The nanobody covered a mixed surface on its target, a LAGLIDADG homing endonuclease domain-containing protein from Alphaproteobacteria: a helical face rich in basic and polar side chains, a nearby strand, and a C-terminal loop carrying prolines, a glutamate and a phenylalanine. All structures and outcomes here were computed, and none was checked by experiment.

Target sequence: MARSGLQGPYPLTEKTILNLVVNALDWSSAAVFALGDVKEKKFLIRRVGHADGDLANELKHYLGQYGAFRFRFYRSTRTAYNKECRLYHQFNPKDNAKHPTKPKNTKFTCPEPFCVLSE

Starting nanobody: QVQLQESGGGLVQPGGSLRLSCAASGFSVSDEAMYWVRQAPEKGLEWVSTIYPNEGRTYYKDSVKGRFTVSRDNAKNTLYLQMNSLKPEDAAQYYCATYDDEYGDIEYRGQGTQVTVSS

Predicted starting complex, target first:
Amino acid sequence: MARSGLQGPYPLTEKTILNLVVNALDWSSAAVFALGDVKEKKFLIRRVGHADGDLANELKHYLGQYGAFRFRFYRSTRTAYNKECRLYHQFNPKDNAKHPTKPKNTKFTCPEPFCVLSE
Amino acid sequence: QVQLQESGGGLVQPGGSLRLSCAASGFSVSDEAMYWVRQAPEKGLEWVSTIYPNEGRTYYKDSVKGRFTVSRDNAKNTLYLQMNSLKPEDAAQYYCATYDDEYGDIEYRGQGTQVTVSS
Repeated sequence: MARSGLQGPYPLTEKTILNLVVNALDWSSAAVFALGDVKEKKFLIRRVGHADGDLANELKHYLGQYGAFRFRFYRSTRTAYNKECRLYHQFNPKDNAKHPTKPKNTKFTCPEPFCVLSE
Repeated sequence: QVQLQESGGGLVQPGGSLRLSCAASGFSVSDEAMYWVRQAPEKGLEWVSTIYPNEGRTYYKDSVKGRFTVSRDNAKNTLYLQMNSLKPEDAAQYYCATYDDEYGDIEYRGQGTQVTVSS
């Protein structure tokens, strides 16, 4: 099992987004993604994020900025937000300037007990 | 199958020390964020400490910070909690746990180990 629990890494290209996300049965599901580069067969995470049904569009925003991505669909916006937060704390990605923002119109909190946003 | 077995609890006087152990099987403690939680009689679970797989970063509940130290031994696949300067309010059943991304919560699976603090 990958340490992030996400699938991949895959090259961040229009073709891989089409084949793996747009054409997926879960294409409109909540998702978490990690962006970065592959070095010596290791995926180095530089950014994490979530998508609320628009993963393909979110990934296209980053074309040309990262070499590779990992992703996973989740059953709900809540589990995706929880996972994004856990990856943020675990990997301290250098391109995430601040803690993940909760989805609009939710009262979600960070799942990590040590985090000031867990309340 | 994931298994966790806690040990090292016992009876100590206020100010005393104990070292708890959590033997893991079915996964590697070096690959997962690991948690210590505790439960006093008729109370809910209380988070105590977290240790991350990356760089070994650690976090503590404020009331135990400076007194407790979480660590791991990857060769023995074992998580530890060194508890110093124990207080009556530290008396509880202690569990080690992991986070289940699919379920979206911290999960403990062992029987726990009892810590009793009394004169």

Numbering runs sequentially along each chain, without an antibody scheme. At the target's loop, binder Trp47, Thr50, Tyr52 and Tyr59 surrounded Phe114, while binder Tyr35 and Tyr52 hydrogen-bonded to Glu112. On the helical face, binder Tyr99 lay against Arg86, and binder Asp101 paired with Lys83 and Arg86. Each variant was made from the best design so far, called the template.

## Variant 1: position 55

Glu55Arg in CDR2 left predicted binding about the same, and the template was kept. Neither side chain made a lasting contact with the target, which probably explains why reversing the charge mattered so little. Binder Arg57 lost its hydrogen bond to the backbone of target Gln90 at no evident cost.

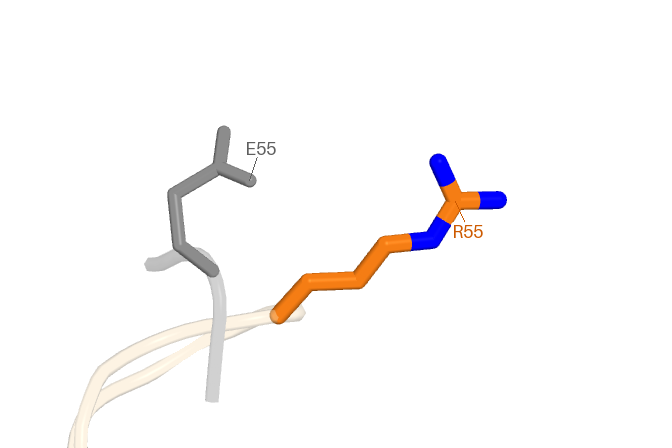
Glu55Arg, with the old side chain gray and the new one orange; target residues, blue in close-ups, are too distant to appear here. In every panel, a dashed line is a polar contact in that particular model; the description keeps to bonds found in a majority of the models.

## Variant 2: positions 59, 102 and 106

Tyr59Lys, Glu102Ser and Ile106Pro together gave a far poorer predicted binder and were dropped. In the template, binder Tyr59 rested on target Phe114, binder Glu102 formed a salt bridge with target Arg72, and binder Ile106 lay against target Pro113. The variant could not be placed reliably on the target. Losing a ring, removing a charge or constraining CDR3 with proline could each have contributed.

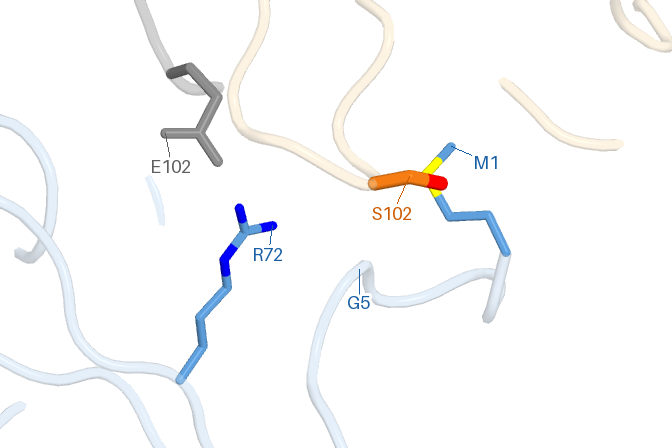
Glu102Ser near target Met1, Gly5 and Arg72, with the variant superimposed on the template's pose.

## Variant 3: positions 54, 59 and 102

With Asn54Asp, Tyr59Phe and Glu102Asp, the modelled interface improved, and this became the template. Binder Asn54 had grazed target Gln90 and Phe91, whereas Asp54 had no stable partner. Binder Phe59 still packed against target Phe114, suggesting that the hydroxyl was dispensable, and binder Asp102 kept the salt bridge to target Arg72 with a shorter side chain. Such similar contacts did not reveal which replacement helped.

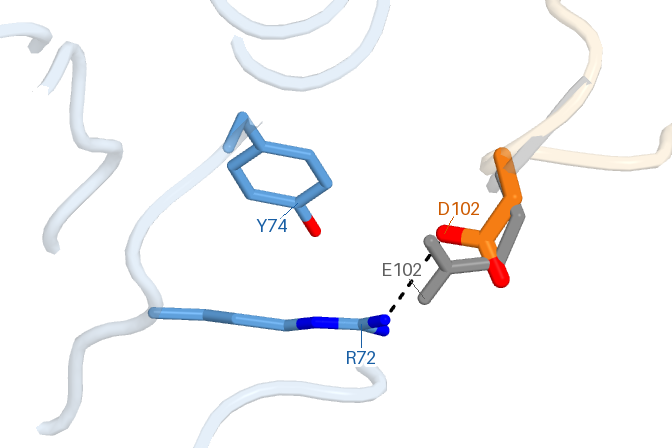
Glu102Asp beside target Arg72 and Tyr74.

## Variant 4: positions 31, 35 and 54

The combination of Asp31Trp, Tyr35Met and Asp54Val came out far behind in the prediction and was discarded. Binder Asp31 had formed a salt bridge with target Arg3, and binder Tyr35 a hydrogen bond with target Glu112; neither successor held a contact. Binder Val54 did pack against target Phe91. Elsewhere, binder Tyr99 lost target Asn82 and Pro111, and binder Arg57 lost the backbone of target Gln90. The new hydrophobic contact apparently could not offset these losses.

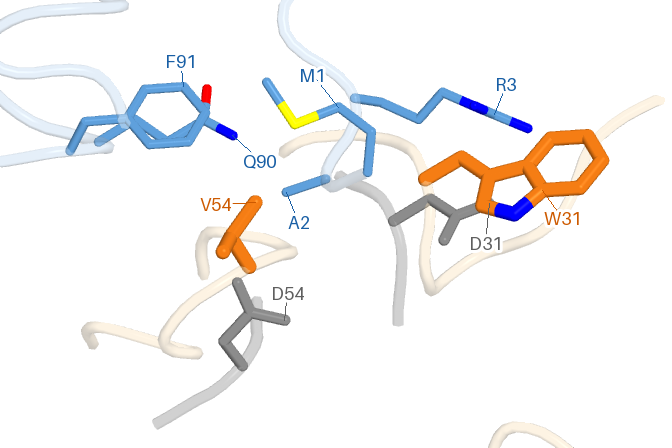
Asp54Val and Asp31Trp with target Met1, Ala2, Arg3, Gln90 and Phe91.

## Variant 5: position 99

Predicted binding was much weaker with Tyr99Asn, so the tyrosine stayed. This CDR3 residue had spanned the target's helix and loop, hydrogen-bonding to Asn82 and packing against Arg86 and Pro111. Asparagine kept only the Arg86 contact, presumably lacking the reach for the rest. Binder Asp101 also lost its salt bridge to target Arg86 and its packing against Lys83, although the backbone of binder Gly104 gained a hydrogen bond to that arginine.

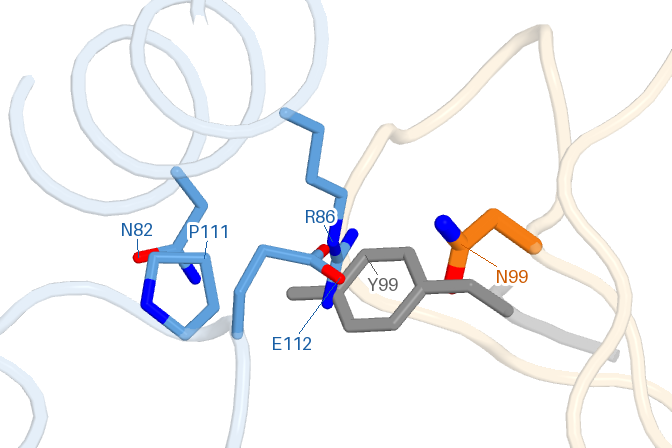
Tyr99Asn among target Asn82, Arg86, Pro111 and Glu112.

## Variant 6: position 35

Tyr35Thr made the modelled interaction much weaker and was not kept. Threonine also has a hydroxyl, but holds it close to the backbone, and the hydrogen bond to target Glu112 disappeared. Binder Tyr99 let go of target Asn82 and Pro111, and binder Asp101 stopped packing against target Lys83. New contacts with target Met1 and Gly5 did not compensate. The long tyrosine side chain may therefore have helped seat the surrounding interface.

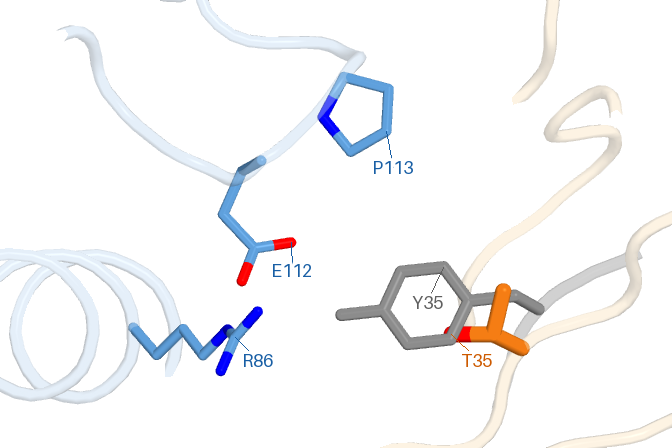
Tyr35Thr with target Arg86, Glu112 and Pro113.

## Variant 7: position 53

The modelled interface deteriorated sharply with Pro53Glu, leaving the template unchanged. Like proline, the glutamate lay against target Ala2 and Gln90, and it even added a hydrogen bond to Gln90, so the local contacts did not explain the result. Further away, binder Tyr99 lost its bond to target Asn82. Possibly proline's rigidity held CDR2 in a useful shape.

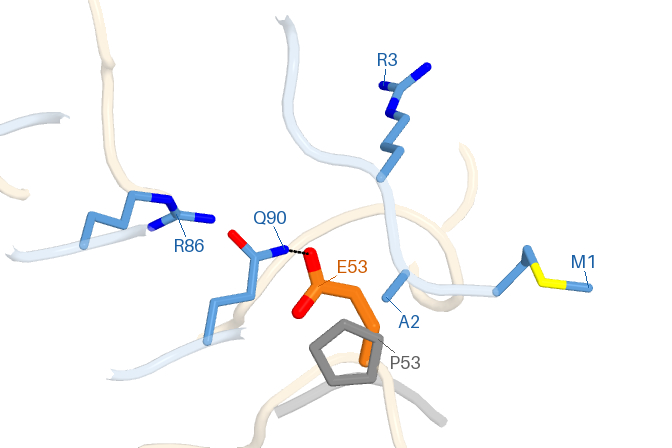
Pro53Glu near target Met1, Ala2, Arg3, Arg86 and Gln90.

## Variant 8: position 99

Tyr99Leu produced a much poorer predicted binder and was set aside. Leucine only brushed target Arg86 and kept neither the bond to Asn82 nor the packing against Pro111. The binder also lost Asp101's packing against target Lys83, Asp102's salt bridge to target Arg72 and Ile106's contact with target Pro113. Hydrophobicity alone seemed no substitute for a long, flat ring with a polar tip.

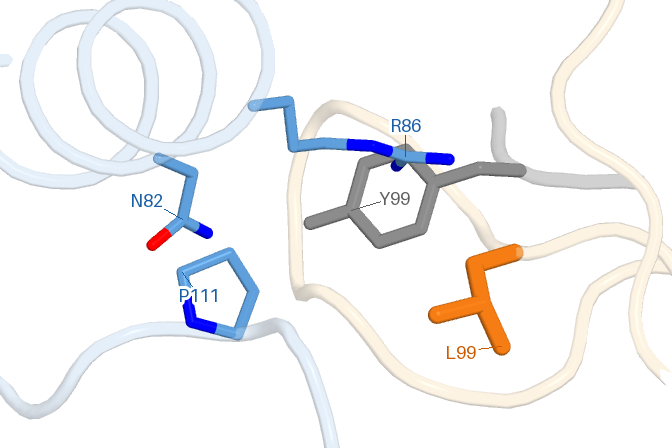
Tyr99Leu with target Asn82, Arg86 and Pro111.

## Variant 9: position 33

Ala33Gln in CDR1 came out ahead in the prediction and was carried forward. Alanine had made no persistent contact, whereas glutamine hydrogen-bonded to target Arg86 and Glu112. Its amide suits such a pair, since the oxygen can accept from arginine while the nitrogen donates to glutamate. This link between helix and loop apparently outweighed the loss of binder Thr50's packing against target Phe114, Tyr52's bond to target Glu112 and Pro53's contact with target Gln90.

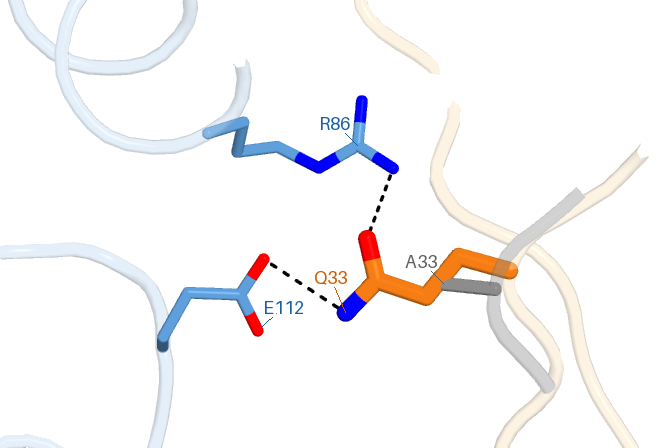
Ala33Gln with target Arg86 and Glu112.

## Variant 10: position 99

With Tyr99His, predicted binding was far weaker than for the new template, which was retained. Histidine packed against target Arg86 and hydrogen-bonded to it, but missed Asn82 and Pro111. Binder Gln33 lost its bond to that arginine, and binder Asp101 parted from target Lys83. Gains elsewhere, including a salt bridge from binder Asp102 to target Arg75, were not enough. The smaller ring probably could not cover tyrosine's span.

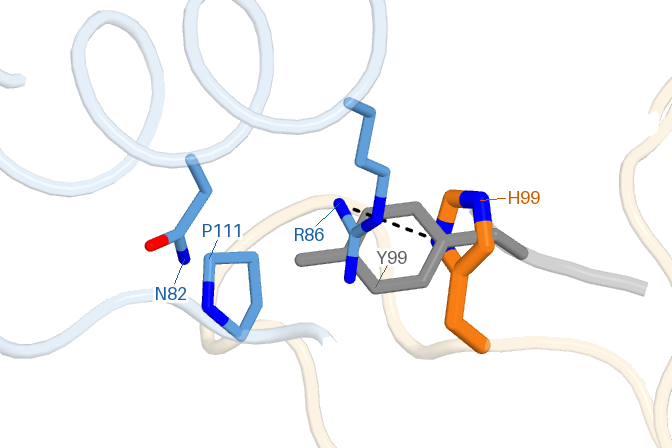
Tyr99His beside target Asn82, Arg86 and Pro111.

## Variant 11: position 102

Asp102Glu, a return to the starting residue, weakened the modelled interaction, so aspartate remained. Either acid formed the salt bridge to target Arg72, but with glutamate, binder Asp31 lost its salt bridge to target Arg3. The extra methylene may have shifted how the binder sat. This suggested that Asp102 had contributed to the gain in variant 3.

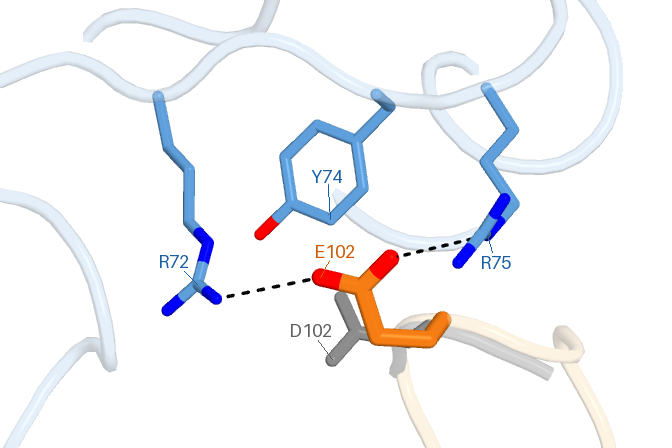
Asp102Glu with target Arg72, Tyr74 and Arg75.

## Variant 12: position 106

Ile106Thr fell far behind in the prediction and was dropped. Isoleucine had only skimmed target Pro113, and threonine made no stable contact. The larger changes were indirect: binder Gln33 lost target Arg86, and binder Tyr99 lost target Asn82 and Pro111. Among the new contacts, binder Tyr103 met target Arg75 and binder Asp105 bonded to target Asn82. Isoleucine may thus have supported the shape of CDR3.

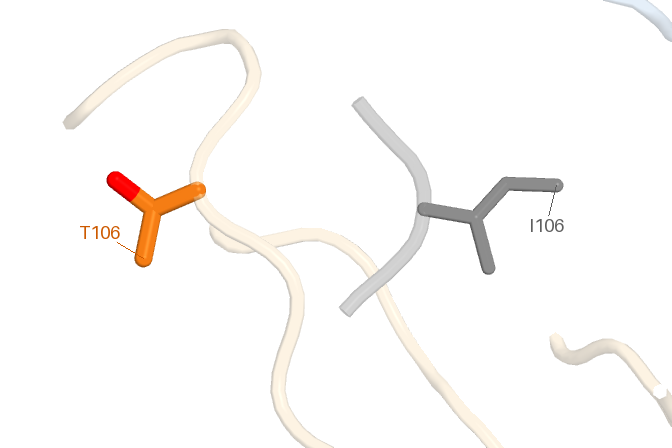
Ile106Thr, with the old binder superimposed on the new pose and no target residue near enough to show.

## Variant 13: positions 52, 102 and 103

Tyr52Ile, Asp102Thr and Tyr103Phe made a far poorer predicted binder, and none was adopted. Binder Tyr52 had packed against target His89, Gln90 and Phe114, binder Asp102 had paired with target Arg72, and binder Tyr103 had lightly touched target Thr79. No dependable binding geometry emerged for the variant. Removing the ring at 52 and the charge at 102 were plausible causes, but their effects could not be separated.

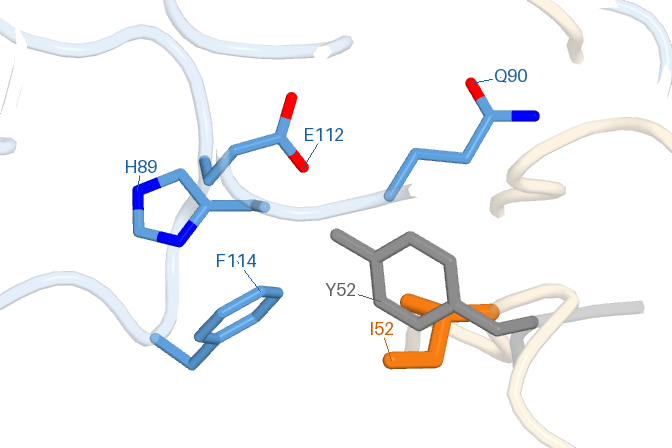
Tyr52Ile with target His89, Gln90, Glu112 and Phe114.

## Variant 14: position 55

Predicted binding was stronger with Glu55Asp, which entered the template. Neither acid held a contact with the target, so the contacts offered no explanation. An effect of the short side chain on the CDR2 turn is conceivable, and would fit the lack of change when glutamate was exchanged for another long residue, arginine.

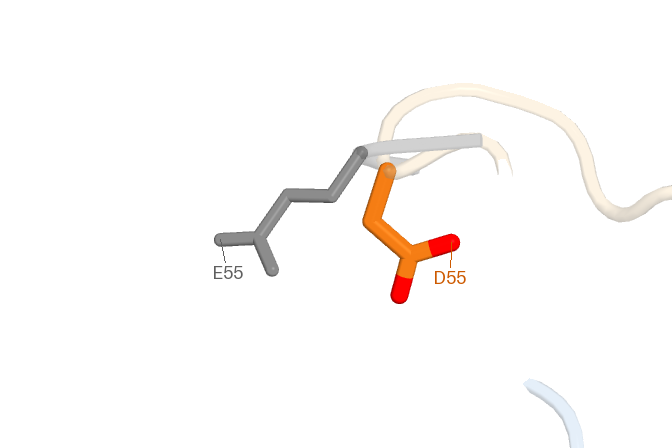
Glu55Asp, with no target residue within drawing distance.

## Variant 15: position 59

Phe59Trp came out about level in the prediction, and phenylalanine was kept. Both rings rested against target Phe114, as tyrosine had originally. The site seemed to accommodate different aromatic side chains without rewarding the extra bulk.

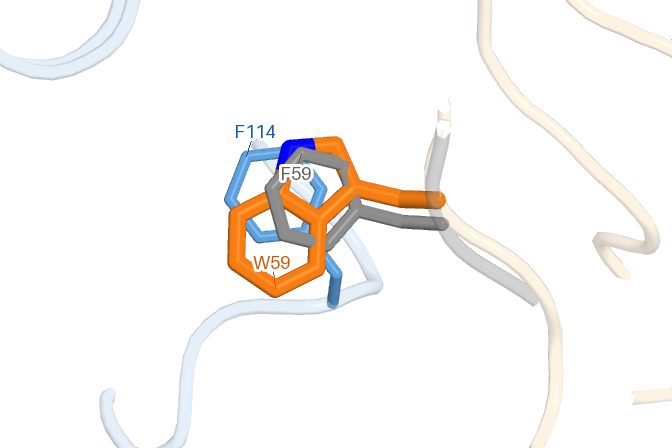
Phe59Trp beside target Phe114.

## Variant 16: positions 35, 54 and 59

The modelled interaction became much weaker with Tyr35Lys, Asp54Phe and Phe59Val, and the template stood. By this stage binder Asp54 lay against target Ala2 and hydrogen-bonded to its backbone, while binder Tyr35 and Phe59 still engaged target Glu112 and Phe114, respectively. Lysine might in principle pair with that glutamate, but the variant's placement was too uncertain to read contacts or blame any single replacement.

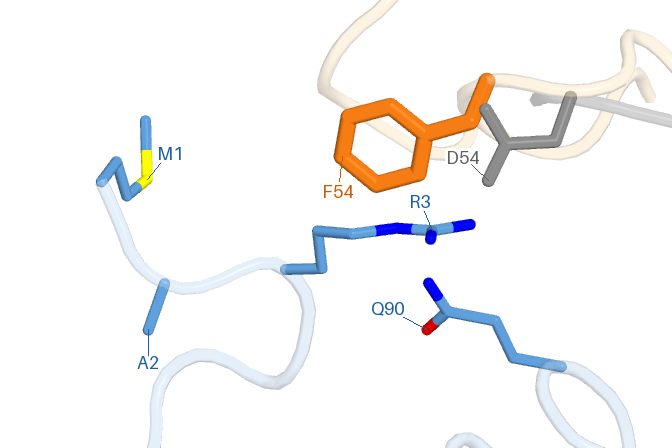
Asp54Phe near target Met1, Ala2, Arg3 and Gln90.

## Variant 17: positions 52, 99 and 104

Tyr52Gly, Tyr99Leu and Gly104Ala left predicted binding far weaker and were rejected. Both binder tyrosines had connected the target's helix to its loop, whereas binder Gly104 had only grazed target Thr79 and Asn82. No trustworthy pose was found. Leucine at 99 had already been costly alone, so it probably contributed; the share of the other replacements remained unknown.

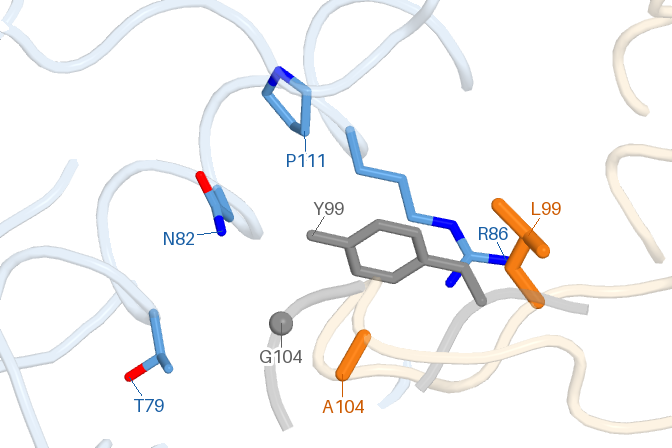
Tyr99Leu and Gly104Ala with target Thr79, Asn82, Arg86 and Pro111.

## The resulting design and what the predictions favored

The best design was variant 14, a far better predicted binder than the start, with a confidently modelled interface. It carried Ala33Gln, Asn54Asp, Glu55Asp, Tyr59Phe and Glu102Asp.

Final sequence: QVQLQESGGGLVQPGGSLRLSCAASGFSVSDEQMYWVRQAPEKGLEWVSTIYPDDGRTFYKDSVKGRFTVSRDNAKNTLYLQMNSLKPEDAAQYYCATYDDDYGDIEYRGQGTQVTVSS

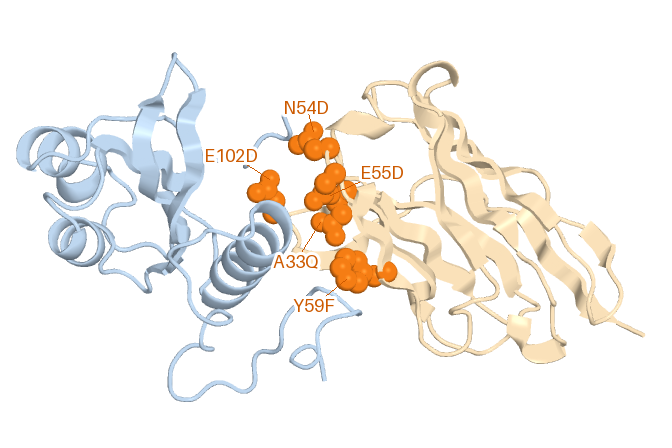
The whole final complex, with the target pale blue, the binder pale orange and side chains that differ from the start as orange spheres.

The predictions favored a binder that held the target's helix and C-terminal loop at once. That meant tyrosine at 99 to reach target Asn82, Arg86 and Pro111, glutamine at 33 to link target Arg86 and Glu112, and tyrosine at 35 to bond to the same glutamate. Target Phe114 was met by aromatic side chains at binder positions 47, 52 and 59, with phenylalanine or tryptophan serving equally at 59, while binder Arg57 bonded to the backbone of target His89 and Gln90.

The basic patch was matched by acids: binder Asp101 for target Lys83 and Arg86, and aspartate in preference to glutamate at 102 for target Arg72. Binder Pro53, Asp55 and Ile106 were also favored, perhaps for loop shape. The replacements to avoid, by these predictions, were smaller or non-aromatic residues at 35 and 99, glutamate at 53, threonine at 106, and combinations that stripped several established contacts at once.